# Minibinder design against a Planctomycetota sigma factor domain protein

The target is an RNA polymerase sigma factor 70 region 4 type 2 domain-containing protein from Planctomycetota.

Target sequence: MDNAENANERTLGRYRDYLLVLARLHLGARLRTKLDASDIVQQTILQAHTHQAQFRGATEAEWLGWLRVILANTLAGVVREFETAARDLSRERSLEAALEQSSARLECLLAADQSSPSGGAVRGEELLSLARALSRLPDDQRLVVELHYLKVLPVADVAAHVGRTRPAVVGLLFRGLKKLRELLREPEEGAA

Starting minibinder: MSDSEEKVAELIAEIRELYKEAKKTGDENEKARLYFRAFLALLRLIDVLDDDTGEQIAAELLA

All structures and outcomes here come from computation, and none from experiment.

Round 1. Leu43Asn, in the binder's second helix, leaves the ranking about the same. Leucine lies against the target's Leu177 and Arg181, while asparagine keeps only the side-chain contact with Arg181. Hydrophobic bulk here seems dispensable, and the starting design remains the current lead.

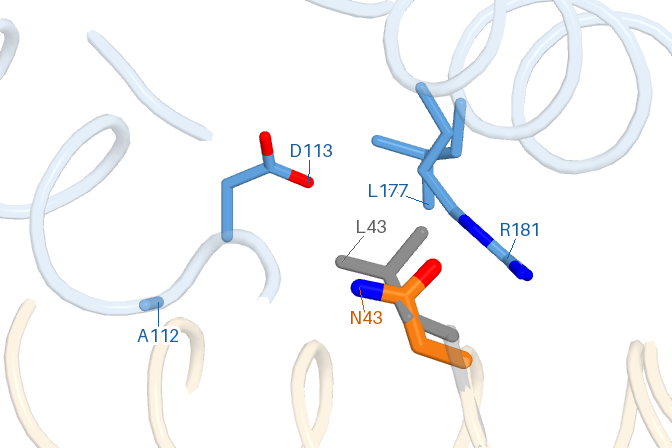
Leu43Asn near target Ala112, Asp113, Leu177 and Arg181, with the old side chain gray, the new one orange and target residues blue. Here and below, any dashes link polar atoms that lie close in one sampled model; the description keeps to bonds found in a majority of the models.

Round 2. Ala32Trp, Tyr35Phe and Ala63Asp together rank worse and are dropped. In the second helix, Trp32 keeps alanine's contact with target Val152, reaches Arg105 and Cys108, and hydrogen-bonds to the backbone of Tyr149. Phe35 trades Tyr149 for Leu153 and Pro154. At the binder's C-terminus, Asp63 only grazes target Arg166, losing a backbone hydrogen bond. The added contacts do not pay off, but no single substitution can be blamed.

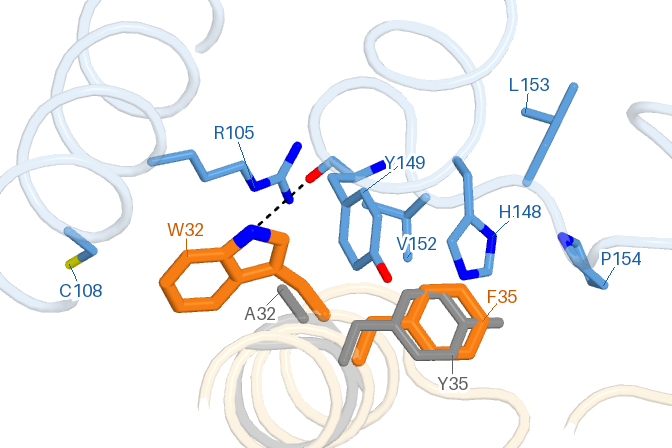
Tyr35Phe and Ala32Trp with target Arg105, Cys108, His148, Tyr149 and Val152.

Round 3. With Tyr35Glu, Leu43Ser and Asp51Leu, the design is far less likely to bind, by the model, and is discarded. No reliable pose emerges, so the new contacts are unknown. The set removes a ring that rests on target His148, Tyr149 and Val152, a leucine against Leu177, and the third helix's salt bridge to Lys178. Any of these losses could contribute.

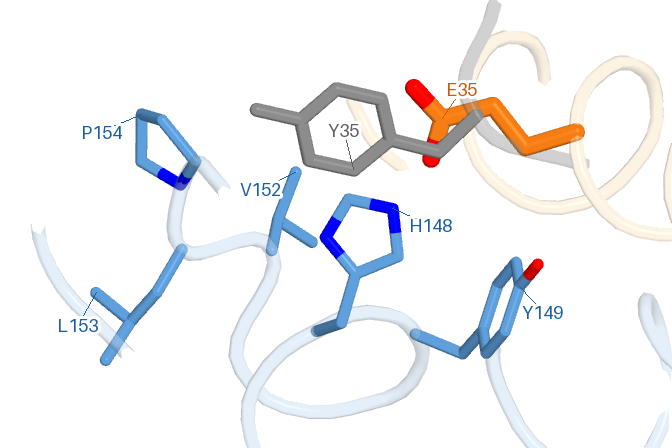
Tyr35Glu with target His148, Tyr149, Val152, Leu153 and Pro154.

Round 4. Combining Glu28Trp, Tyr35Val and Asp51Glu gives a worse rank, so the current lead stands. Early in the second helix, Trp28 replaces a salt bridge to target Arg105 with packing against Arg105 and Val152. The shorter Val35 no longer reaches Val152, while Glu51 still pairs with Lys178 but leans on Phe174. The binder's Asn29 also loses its hydrogen bond to target Gln101. The individual effects cannot be separated.

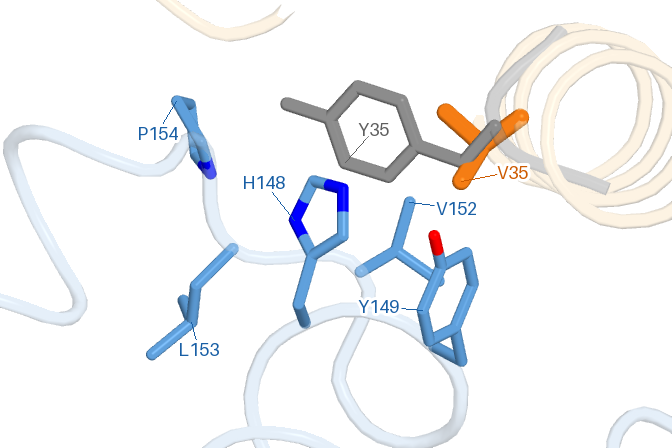
Tyr35Val beside target His148, Tyr149 and Val152.

Round 5. Leu40Phe makes no real difference to the rank and is not kept. Leucine, in the second helix, touches target Ala112, and the ring extends to Leu109 and Asp113 as well, while the Asn29 bond to target Gln101 disappears. There appears to be room for a larger side chain, but no net reward.

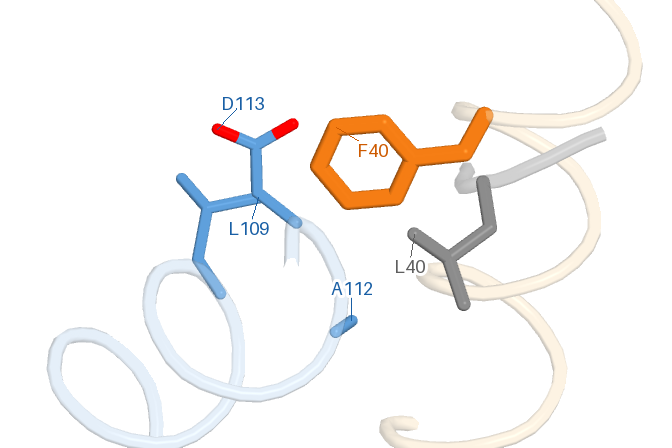
Leu40Phe with target Leu109, Ala112 and Asp113.

Round 6. Ala32Leu ranks worse and is set aside. Leucine keeps the contact with target Val152 and adds Arg105, but the nearby Asn29 again lets go of Gln101. Since tryptophan here also belongs to a poorer design, a plausible reading is that bulk at position 32 keeps this end of the helix from settling against the target.

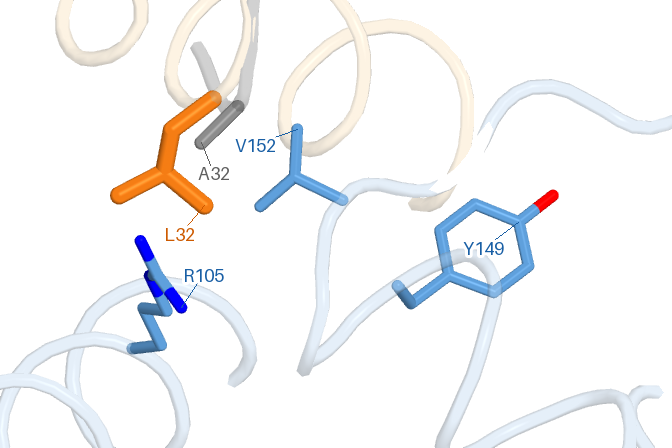
Ala32Leu among target Arg105, Tyr149 and Val152.

Round 7. Tyr35Pro is less likely to bind, by the model, and is rejected. Tyrosine covers target His148, Tyr149 and Val152, whereas proline merely brushes Tyr149. The binder's Tyr19, Asn29 and Lys31 lose contacts too. Proline both removes the ring and tends to distort a helix, so the cost may reflect either change.

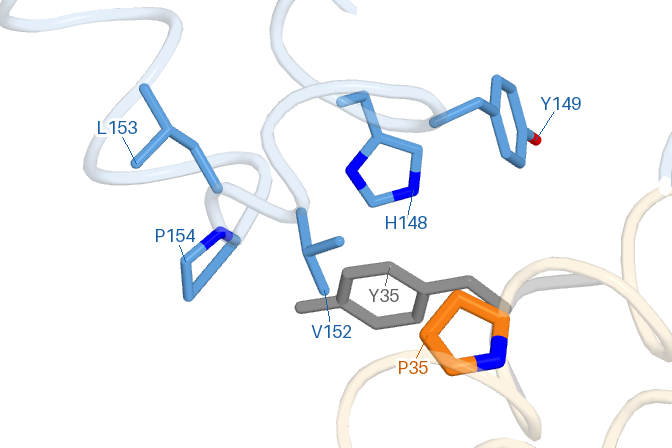
Tyr35Pro with target His148, Tyr149 and Val152.

Round 8. Leu62Ala, at the end of the third helix, ranks worse, leaving the current lead unchanged. Both residues touch target Val170, but a methyl group probably buries less of that hydrophobic surface than leucine does.

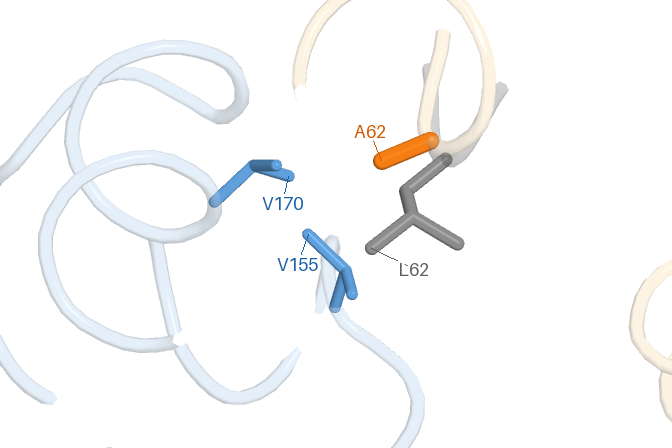
Leu62Ala beside target Val155 and Val170.

Round 9. Leu62Ile ranks better and becomes the current lead. Isoleucine keeps target Val170 and also reaches Val155, and the neighboring Ala63 now rests against target Arg166 and Pro167, although Leu43 slips off Leu177. Taken with the alanine result, this suggests that the site needs hydrophobic volume and that branching close to the backbone fits it well.

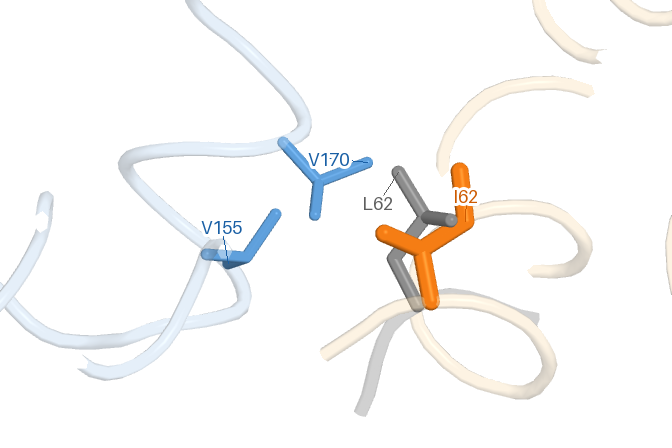
Leu62Ile beside target Val155 and Val170.

Round 10. Glu28Gln ranks level with the current lead and is not adopted. Glutamine keeps the contact with target Val152 but gives up the salt bridge to Arg105. That charge pair apparently contributes little, as is common for salt bridges exposed to water.

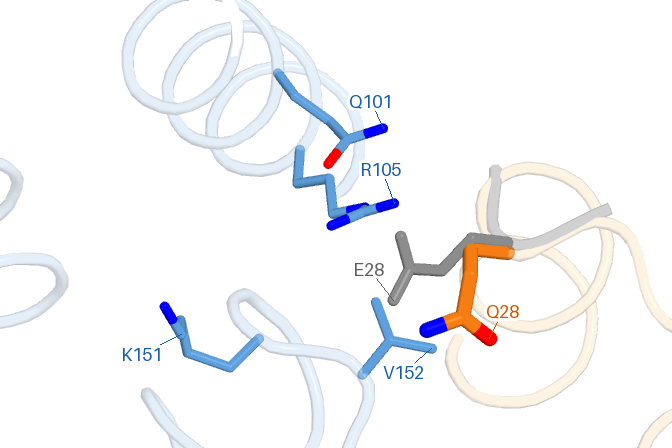
Glu28Gln with target Gln101, Arg105, Lys151 and Val152.

Round 11. Phe39Met, in the middle of the second helix, makes the design more likely to bind, by the model, and is carried forward. In the current lead, phenylalanine meets target Tyr149 and Leu177. Methionine holds both and adds Leu109, and the binder's Leu43 regains Leu177. A flexible, unbranched chain probably follows this hydrophobic surface better than a rigid ring.

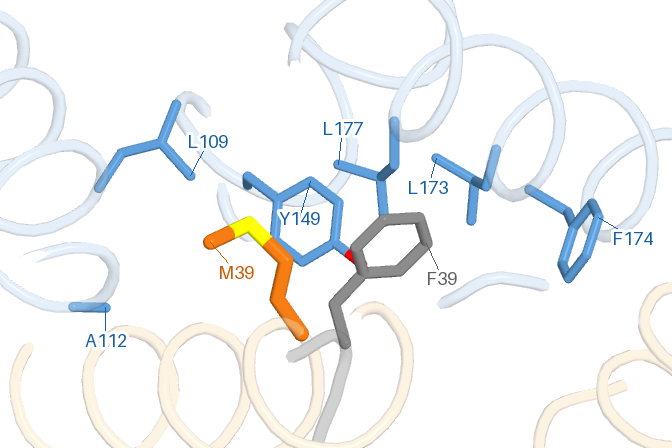
Phe39Met among target Leu109, Ala112, Tyr149, Phe174 and Leu177.

Round 12. Asp51Glu, now on its own, ranks worse, so aspartate stays. The salt bridge to target Lys178 survives, but the close packing against that lysine does not. With charge unchanged, the extra methylene likely spoils the spacing.

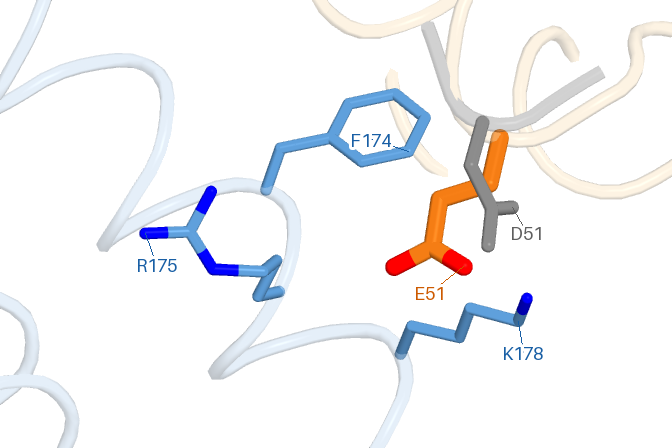
Asp51Glu with target Phe174, Arg175 and Lys178.

Round 13. Ala32Ser, Leu43Asn and Ala59Lys together rank better, and this design takes over as the current lead. Ser32 stays small and on target Val152, and Lys59, in the third helix, keeps alanine's contacts with Pro167 and Val170. Asn43 leaves Leu177, hydrogen-bonds to the backbone of target Ala112 and lies against Arg181, retaining the backbone bond to that arginine. Elsewhere, Met39 reaches target Asp113, Leu40 reaches Ser115, and Asp47 gains a salt bridge to Arg185. Asparagine's new bond is an appealing explanation, but Leu43Asn alone is neutral in the starting design, so the credit belongs to the set.

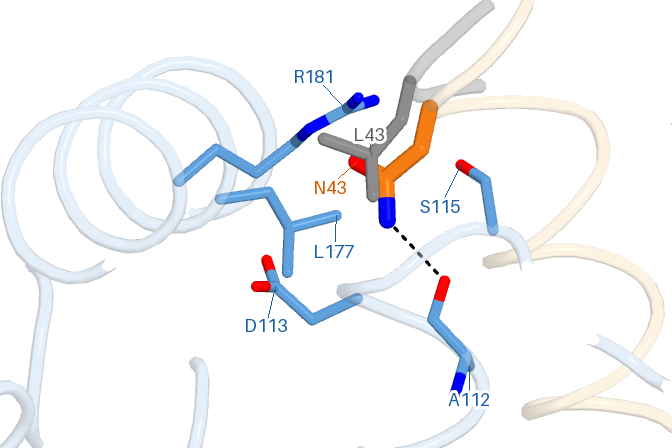
Leu43Asn with target Ala112, Asp113, Ser115, Leu177 and Arg181.

Round 14. Glu55Thr, in the third helix, ranks worse and is not retained. Glutamate stretches across target Gly171, Phe174 and Arg175 and forms a salt bridge with the arginine. Threonine makes no lasting contact, and Asp47 loses target Arg185. The position seems to need reach, negative charge or both.

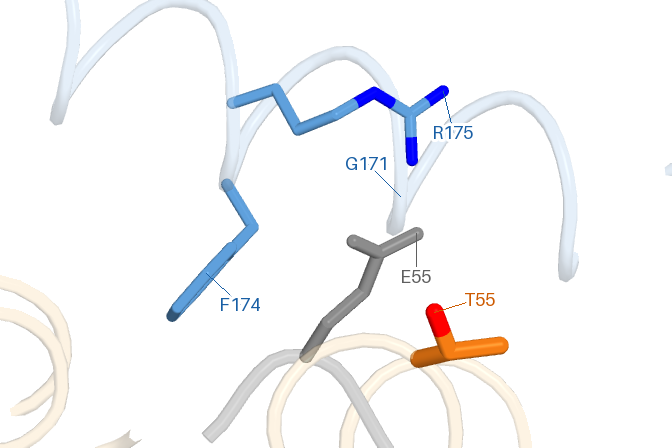
Glu55Thr with target Gly171, Phe174 and Arg175.

Round 15. Met39Phe, a return to the starting residue, ranks far worse, and methionine stays. The ring keeps target Ala112, Tyr149 and Leu177 but misses Leu109 and Asp113. Along the helix, Phe36 loses target Arg105, Leu40 loses Ser115, and Asn43 loses its bond to Ala112. The penalty exceeds the gain in round 11, hinting that the fit reached in round 13 depends on methionine.

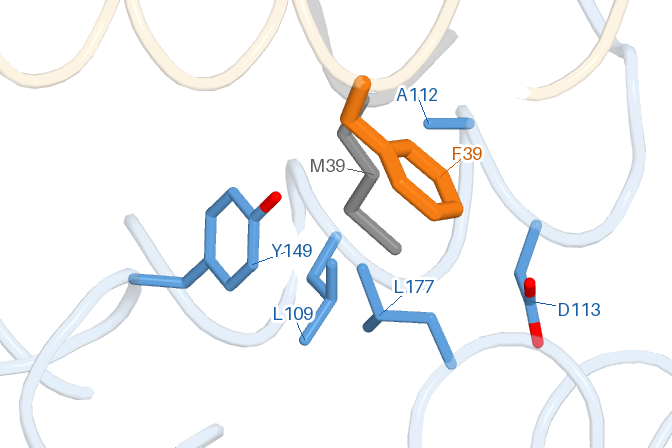
Met39Phe among target Leu109, Ala112, Asp113, Tyr149 and Leu177.

Round 16. Met39Tyr leaves the design less likely to bind, by the model, and is also dropped. Tyrosine keeps methionine's partners except target Asp113, but Glu28 loses its packing against Arg105, and Phe36 comes away from Arg105 and Tyr149. Again, a ring here appears to unsettle its neighbors. The contacts do not clearly explain why tyrosine costs less than phenylalanine.

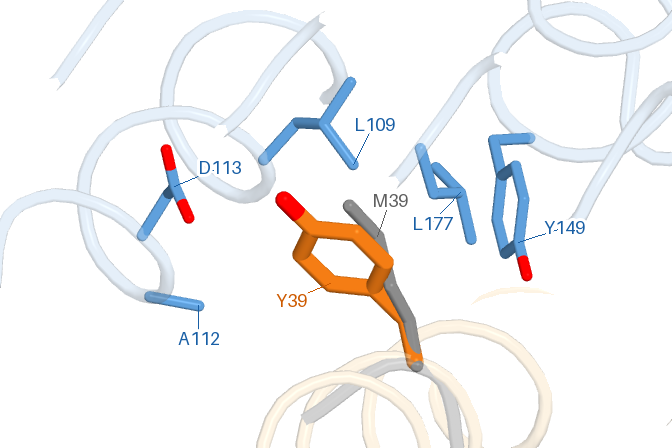
Met39Tyr among target Leu109, Ala112, Asp113, Tyr149 and Leu177.

The best design is the one from round 13, carrying Ala32Ser, Phe39Met, Leu43Asn, Ala59Lys and Leu62Ile. It ranks far better than the start, and its interface is predicted with confidence.

Final sequence: MSDSEEKVAELIAEIRELYKEAKKTGDENEKSRLYFRAMLALNRLIDVLDDDTGEQIAKELIA

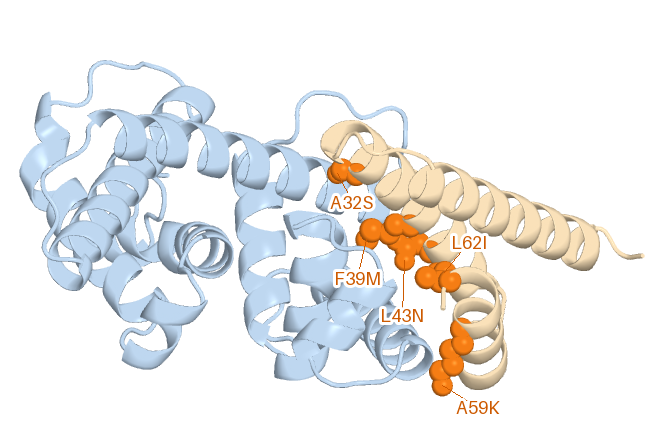
The final complex, with the target pale blue, the binder pale orange and side chains that differ from the start as orange spheres.

The predictions favor a second helix that lays Tyr35, Phe36 and Met39 across the target surface formed by Leu109, Ala112, His148, Tyr149, Val152 and Leu177. The clearest preference is for flexible methionine at binder position 39. Tyrosine is the safest choice at 35, although only proline is tested there alone. Position 32 does best with alanine or serine, and 43 accepts asparagine, which can bond to the target backbone. Positions 28 and 40 tolerate glutamine and phenylalanine, respectively, without gain.

Further along, the model favors acidic residues facing the target's basic helix: a short Asp51 against Lys178 and a longer Glu55 against Arg175. The binder's Asp47 pairs with Arg181 and Arg185 but is never varied. Position 62 prefers isoleucine against target Val170, and lysine is accommodated at 59.

The predictions argue against aromatic rings at 39, bulk at 32, proline at 35, lengthening Asp51, and trimming the side chains at 55 or 62. Throughout, a substitution that adds contacts is not necessarily favored, and its effect on neighboring residues deserves equal attention.